The binder covers a mixed surface on a GIY-YIG domain-containing protein, made up of a loop near the start of the chain, the edge of a strand, and helices and a loop toward the far end. The binder is a nanobody (VHH) of 113 residues.

Target sequence: MNSGIAQPGKAEPQWYLYLLECQRGTYTGITNNLAKRYQAHCTGKGARYTRANPPIALLGAEPFEDRAAASRAEYQLKQQTPSQKRRWAKQWPIQLDAH

Starting nanobody: QVQLQESGGGLVQAGGSLRLSCAASGNTSSSYRAGWYRQAPGKEREFVAAIGGSGYTRYADSVKGRFTISRDNAKNTVYLQMNSLKPEDTAVYYCASGFGDYWGQGTQVTVSS

Predicted structure:
Amino acid sequence: MNSGIAQPGKAEPQWYLYLLECQRGTYTGITNNLAKRYQAHCTGKGARYTRANPPIALLGAEPFEDRAAASRAEYQLKQQTPSQKRRWAKQWPIQLDAH
Amino acid sequence: QVQLQESGGGLVQAGGSLRLSCAASGNTSSSYRAGWYRQAPGKEREFVAAIGGSGYTRYADSVKGRFTISRDNAKNTVYLQMNSLKPEDTAVYYCASGFGDYWGQGTQVTVSS
Repeated sequence: MNSGIAQPGKAEPQWYLYLLECQRGTYTGITNNLAKRYQAHCTGKGARYTRANPPIALLGAEPFEDRAAASRAEYQLKQQTPSQKRRWAKQWPIQLDAH
Repeated sequence: QVQLQESGGGLVQAGGSLRLSCAASGNTSSSYRAGWYRQAPGKEREFVAAIGGSGYTRYADSVKGRFTISRDNAKNTVYLQMNSLKPEDTAVYYCASGFGDYWGQGTQVTVSS
């Protein structure tokens, strides 16, 4: 089954690399459930960093076929400047509404 | 670092097709993710298409169903197949690689009625 993002020959994505806007700076992470993980960050149950520095928005998320691929991309993204991270996120917009 | 070279632009009649290429040299791991952008005279540069590290793709609404991004890892080259071209697709097309931190010089696409 290779139809998850309207790409022939591609499996449904199972993992995401995402970027959060926080009160002070950004947070980079990976997850297999964006909505749950974002909610966890918003309620102080996501990470020590986002408990101290709450998220304002989910800026973007790139899909990956598995955790290993997402983790490799996470290492690369974390080496980038804040500007570069934000530029990357704009290529992968996502809508997560509180409604 | 990474150097990107676009090619394949030109003049084409509306309804026609072109294939753009973006050849990368340098760090091969960043060639896995790439994007295409375009800029028409007097307008801001806008997103066209992206291909991610696992090969998932994203398209601007204005090009969905007409444009296809793909890559050939053996050649370190990313492609943009442009079908059903319209005059409003006229622009300089740029490729970007990595996390949007390397850019090509651009290639002109002109679509005449």

Numbering runs sequentially along each chain and follows no antibody scheme. All structures and outcomes here are computed, and none has been checked by experiment. Each candidate is compared with the baseline, the best design up to that point. Mutations are always in the binder.

## Position 100

The backbone of glycine 100, in CDR3, hydrogen-bonds to the target's Arg87. What comes of mutating glycine 100 to proline?

The modelled interface improves, and this candidate becomes the baseline. Pro100 only grazes the target's Arg87 and Gln91, so contacts do not explain the gain. Its ring may stiffen the loop in a useful shape.

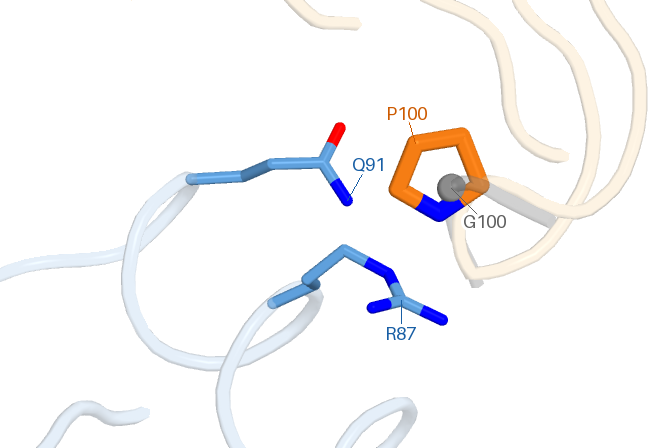
Glycine 100 to proline near Arg87 and Gln91, with the old side chain gray, the new one orange and target residues blue. Each close-up shows one of several predicted models, with close polar atoms joined by dashes; a bond that most other predictions lack is treated as absent in the text.

## Positions 57 and 59

In CDR2, threonine 57 hydrogen-bonds to the target's Gln7, while tyrosine 59 has no lasting contact. How does a candidate fare with threonine 57 to proline and tyrosine 59 to phenylalanine?

It is far inferior by the score, and no reliable pose emerges. Proline lacks both the hydroxyl and the backbone NH of threonine and may distort CDR2, but the two mutations' effects cannot be separated.

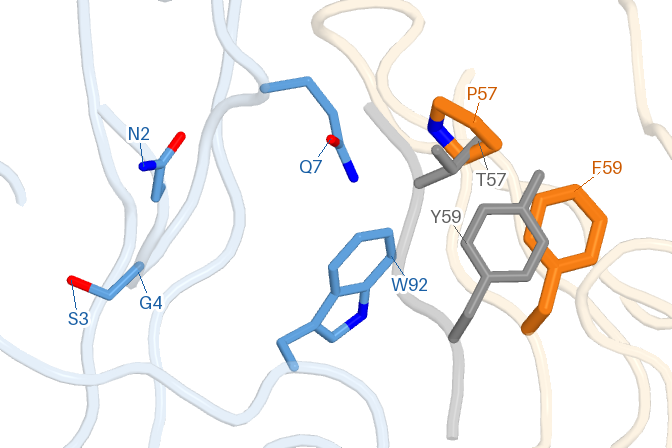
Threonine 57 to proline and tyrosine 59 to phenylalanine, with target residues including Gln7 and Trp92.

## Positions 54 and 58

In CDR2, serine 54 bonds to the target's Lys10 and Glu65 and rests on Phe64 and Glu65. Arginine 58 bonds to the backbone of the target's Lys90 and Gln91 and lies along Gln91, Trp92 and Pro93. What follows from serine 54 to glycine together with arginine 58 to serine?

The pair is predicted to improve binding, and both mutations enter the baseline. Gly54 retains the backbone bond to Lys10, Ser58 still bonds to Gln91 and touches Trp92, and the binder's Ala50 now meets Gln91. Smaller side chains may let CDR2 settle better, though neither can be credited alone.

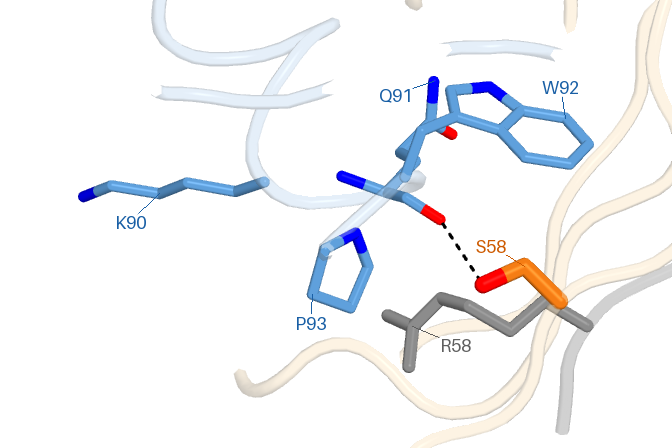
Arginine 58 to serine beside the target's Lys90, Gln91, Trp92 and Pro93.

## Positions 50 and 55

In CDR2, alanine 50 sits against the target's Gln91, and glycine 55 brushes Gln7 and Lys10. What is the effect of alanine 50 to histidine with glycine 55 to glutamine?

The modelled interface deteriorates sharply. His50 hydrogen-bonds to Gln91 and Trp92 and presses against both, while Gln55 hardly reaches Lys10. The pose moves, however, and the binder's Gly53 loses its bond to the target's Glu62. Added bulk at either position may displace the loop.

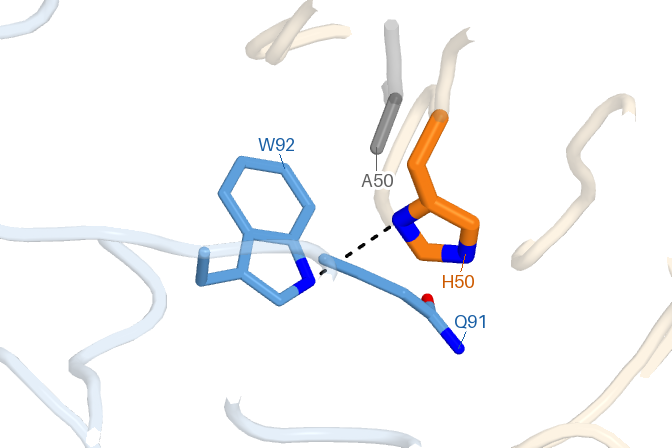
Alanine 50 to histidine next to the target's Gln91 and Trp92.

## Position 33

Arginine 33, in CDR1, forms a salt bridge with the target's Glu62. How does arginine 33 to lysine compare?

It is computed to be unfavorable. Lys33 preserves the salt bridge, but the backbone bond from the binder's Gly53 to Glu62 disappears. Arginine's broad guanidinium group probably holds the glutamate where it can serve both partners.

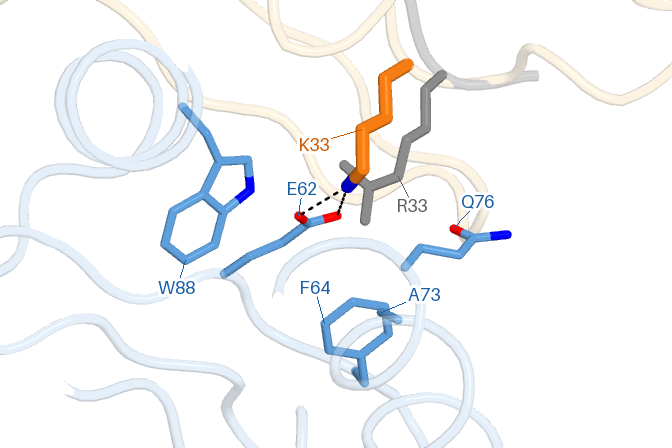
Arginine 33 to lysine among the target's Glu62, Gln76 and Trp88.

## Position 50

Alanine 50 places its methyl group against the target's Gln91. What does alanine 50 to serine do?

This mutation is predicted to impair binding. Ser50 bonds to the backbone of Gln91 and touches Trp92, but no longer packs against Gln91. The new bond may not repay the cost of taking a hydroxyl out of water.

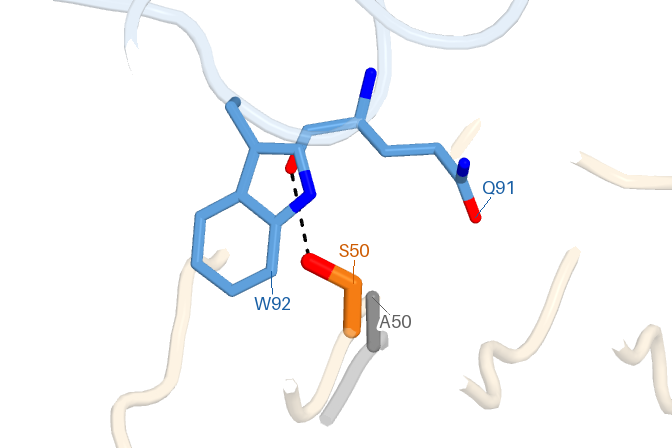
Alanine 50 to serine beside the target's Gln91 and Trp92.

## Positions 54 and 56

Glycine 54 makes a backbone bond to the target's Lys10. Tyrosine 56, also in CDR2, nestles among the target's Lys10, Pro13, Pro63, Phe64 and Glu65 and bonds to the backbone of Ala11. What results from glycine 54 to threonine plus tyrosine 56 to proline?

The candidate is far inferior by the score. Thr54 touches Glu65, and Pro56 reaches only Pro63. The binder shifts, gaining contact with the target's Trp92 and Arg87 but losing its Gly53 bond to Glu62 and its Phe99 contact with Gln80. Removing the tyrosine is a plausible cause, although threonine may contribute.

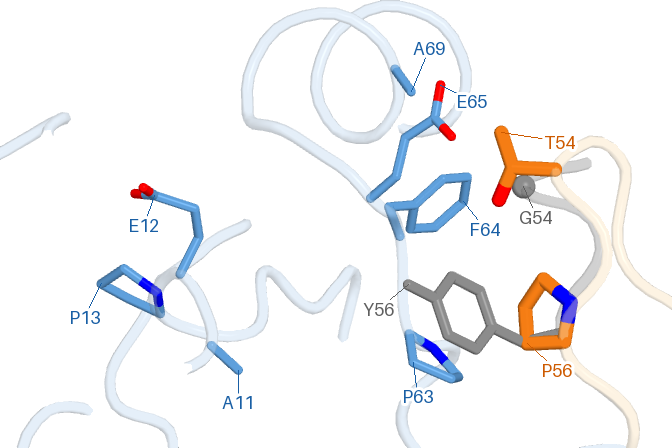
Glycine 54 to threonine and tyrosine 56 to proline near the target's Ala11, Pro13, Pro63 and Glu65.

## Position 58

Serine 58 bonds to the backbone of the target's Gln91 and leans on Trp92. What about serine 58 to proline?

The mutation is computed to be strongly unfavorable. Pro58 lies against Gln91 and Trp92 without the hydrogen bond, and the binder's Ala50 leaves Gln91. New contacts from the binder's Tyr56 and Pro100 do not compensate. This position probably needs a hydrogen-bond donor, a backbone free of proline's constraint, or both.

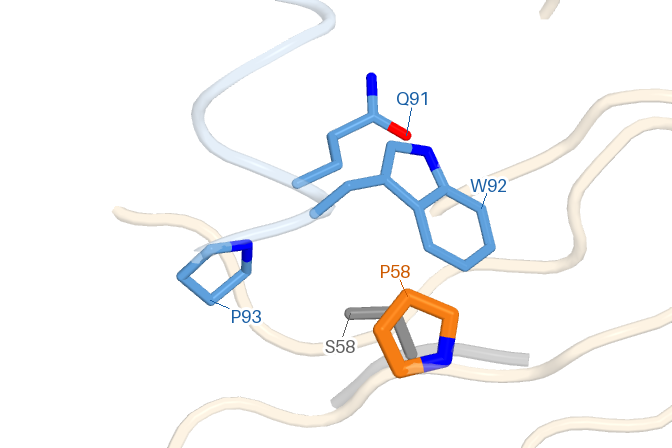
Serine 58 to proline beside the target's Gln91, Trp92 and Pro93.

## Positions 53 and 56

Glycine 53, in CDR2, bonds through its backbone to the target's Glu62, and tyrosine 56 spans the target's early loop and the stretch around Phe64. How do glycine 53 to phenylalanine and tyrosine 56 to aspartate perform together?

The modelled interface deteriorates greatly. Phe53 lies against the target's Phe64, Glu65 and Ala69 but lacks the Glu62 bond, Asp56 touches only Pro63, and the pose moves. A short, charged residue is probably a poor substitute for the tyrosine ring, though the phenylalanine could share the blame.

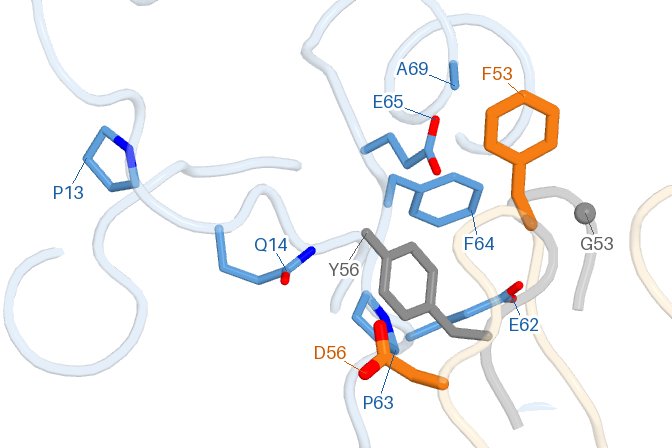
Glycine 53 to phenylalanine and tyrosine 56 to aspartate near the target's Glu62, Pro63, Phe64 and Ala69.

## Position 53

Glycine 53 offers the target only its backbone bond to Glu62. What happens with glycine 53 to leucine?

The candidate is superior by the score and becomes the baseline. Leu53 keeps the bond and adds packing against the target's Phe64 and Ala73, apparently covering a hydrophobic patch that glycine leaves open. The binder's Arg33 also meets Trp88, its Tyr56 meets Ala6, and its Thr57 bonds to the backbone of Ile5.

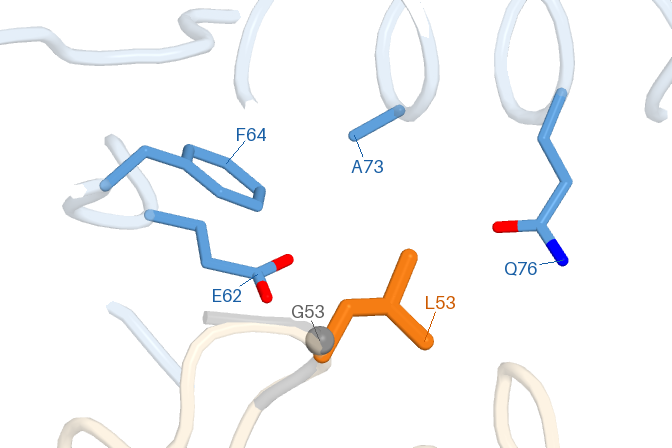
Glycine 53 to leucine among the target's Glu62, Phe64, Ala73 and Gln76.

## Position 56

Tyrosine 56 now contacts the target's Ala6, Lys10, Pro13, Pro63, Phe64 and Glu65, and bonds to Ala11. Where does tyrosine 56 to isoleucine lead?

It is predicted to impair binding severely. Ile56 reaches only Pro63 and Phe64, and its neighbours lose their hold on the target's Ala73, Lys10 and Ile5. Hydrophobicity alone seems insufficient: the ring's reach and its hydroxyl probably tie the two target segments to CDR2.

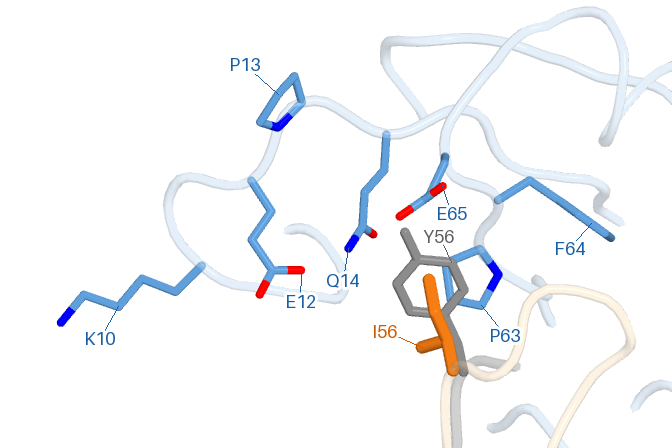
Tyrosine 56 to isoleucine near the target's Lys10, Pro13, Pro63 and Phe64.

## Positions 53 and 57

Leucine 53 bonds to the target's Glu62 and covers Phe64 and Ala73, while threonine 57 bonds to the backbone of Ile5 and rests on Gln7. What comes of leucine 53 to arginine with threonine 57 to tyrosine?

The pair is computed to be highly unfavorable. Arg53 keeps only the Phe64 contact and brings its positive charge close to the target's Arg72. Tyr57 engages Gln7 but gives up Ile5, and the binder's Arg33 and Phe99 lose interactions with the target's Trp88. Charge repulsion and the lost Ile5 pairing may both matter.

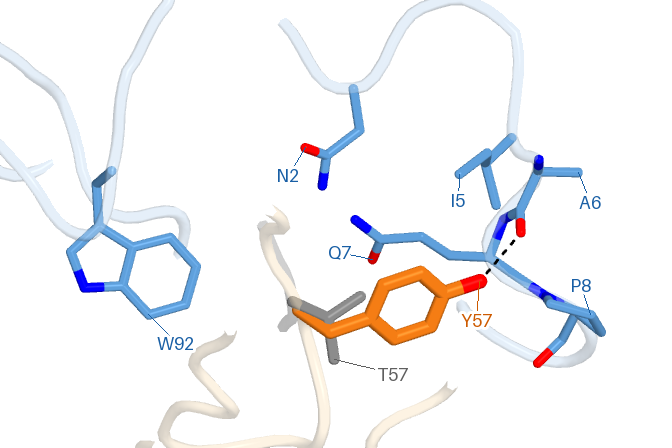
Threonine 57 to tyrosine beside the target's Ile5, Ala6 and Gln7.

## Position 53 again

Leucine 53 sits on the target's Phe64 and Ala73, its backbone bonded to Glu62. How does leucine 53 to lysine fare?

The modelled interface deteriorates. Lys53 holds the backbone bond but packs on neither residue, and the binder loses contacts with the target's Ile5, Ala6 and Gln7. Despite the nearby glutamate, the patch appears to prefer a nonpolar side chain.

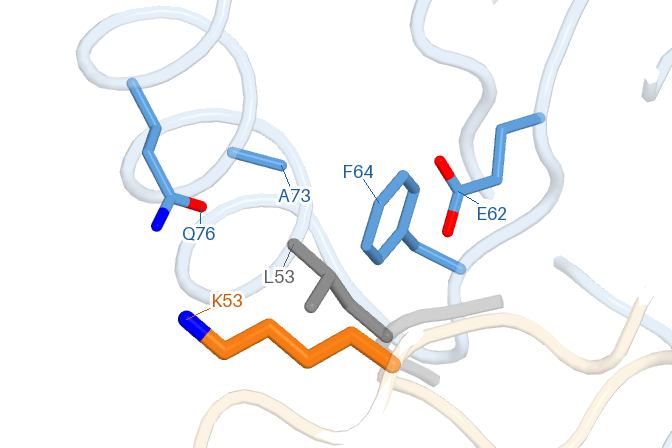
Leucine 53 to lysine among the target's Glu62, Phe64, Ala73 and Gln76.

## Position 58 again

Serine 58 bonds to the target's Gln91 backbone and touches Trp92. What is the effect of serine 58 to arginine, the starting residue?

The candidate is about level by the score, so serine stays. Arg58 bonds to the backbone of Lys90 and Gln91 and lies along Gln91, Trp92 and Pro93. Meanwhile the binder's Phe47 and Ala50 leave Gln91, and Thr57 loses a bond to Ile5. Gains and losses seem to cancel.

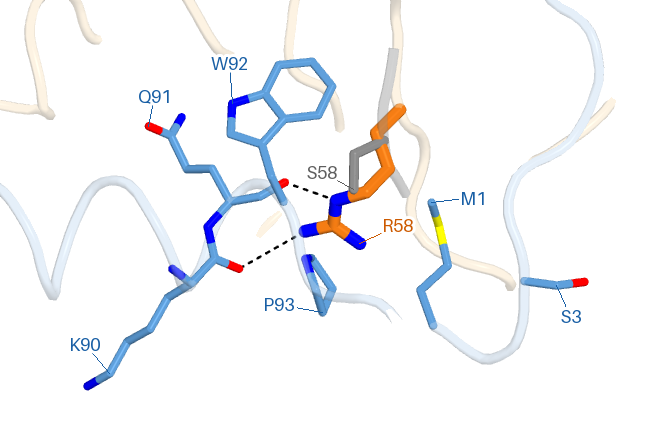
Serine 58 to arginine beside the target's Lys90, Gln91, Trp92 and Pro93.

## Position 56 again

Tyrosine 56 bonds to the target's Ala11 and lies between residues that include Lys10, Pro63 and Glu65. What does tyrosine 56 to glutamate do?

It is predicted to impair binding greatly, and the binder cannot be placed with confidence. With no dependable contacts to inspect, a likely reason is that glutamate removes the ring and puts negative charge near the target's Glu65.

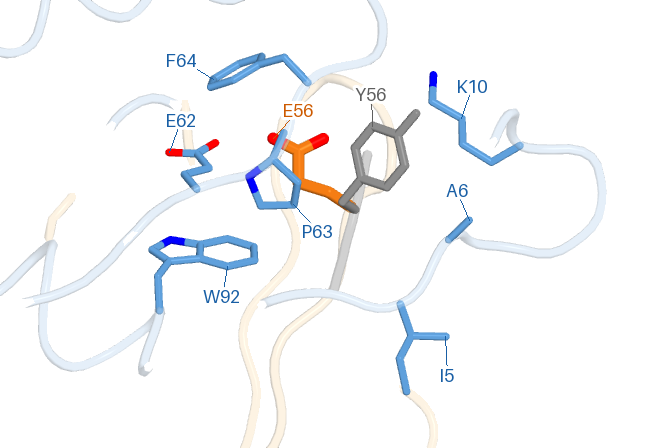
Tyrosine 56 to glutamate, overlaid on the baseline's pose, near the target's Lys10, Pro63 and Phe64.

## Position 54

Glycine 54 contributes a backbone bond to the target's Lys10. What follows from glycine 54 to serine, as in the starting design?

The mutation is computed to be roughly neutral, and glycine stays. Ser54 keeps the bond and adds a contact with the target's Phe64. Either small residue seems adequate, presumably because the backbone does the work.

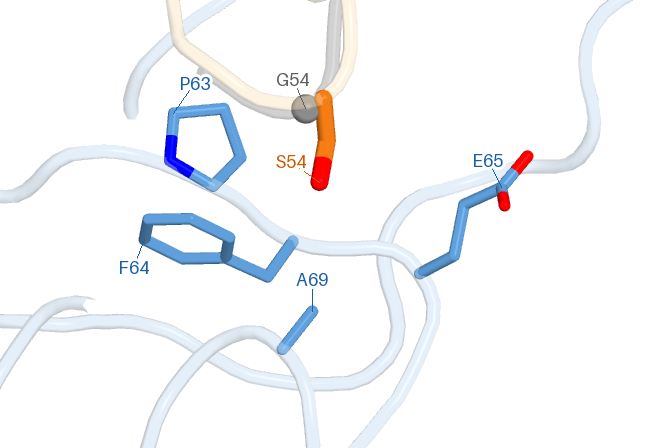
Glycine 54 to serine near the target's Pro63, Phe64 and Glu65.

## What the predictions favor

The best design carries glycine 53 to leucine, serine 54 to glycine, arginine 58 to serine and glycine 100 to proline. It is far superior to the start by the score, and its interface is predicted with confidence.

Final nanobody: QVQLQESGGGLVQAGGSLRLSCAASGNTSSSYRAGWYRQAPGKEREFVAAIGLGGYTSYADSVKGRFTISRDNAKNTVYLQMNSLKPEDTAVYYCASGFPDYWGQGTQVTVSS

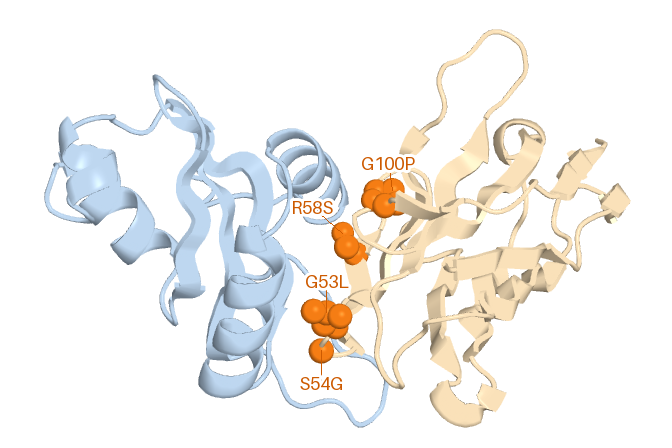
The final complex, with the target pale blue, the binder pale orange and side chains that differ from the start as orange spheres.

The predictions favor a binder built around CDR2. Tyr56 links the target's early loop to the Pro63–Glu65 stretch, and Leu53 covers the target's Phe64 and Ala73. Thr57 pairs with the target's Ile5, though it is never varied alone. Position 54 accepts glycine or serine, position 58 takes serine or arginine as a donor to the target's Gln91, and position 50 does best with alanine.

Elsewhere, the target's Glu62 favors arginine over lysine at binder position 33, and proline suits position 100, whose backbone bonds to the target's Arg87 in the final model. The binder's Tyr37 and Phe47 on Gln91, Phe99 around Leu77 and Trp88, and Asp101 at Gln84 and Arg87 complete the interface but remain untested.

The predictions argue against replacing Tyr56, placing positive charge at 53, making 50 polar, or putting proline at 58. Proline at 57 is also suspect. An added contact appears to be worth little when it disturbs the neighbouring ones.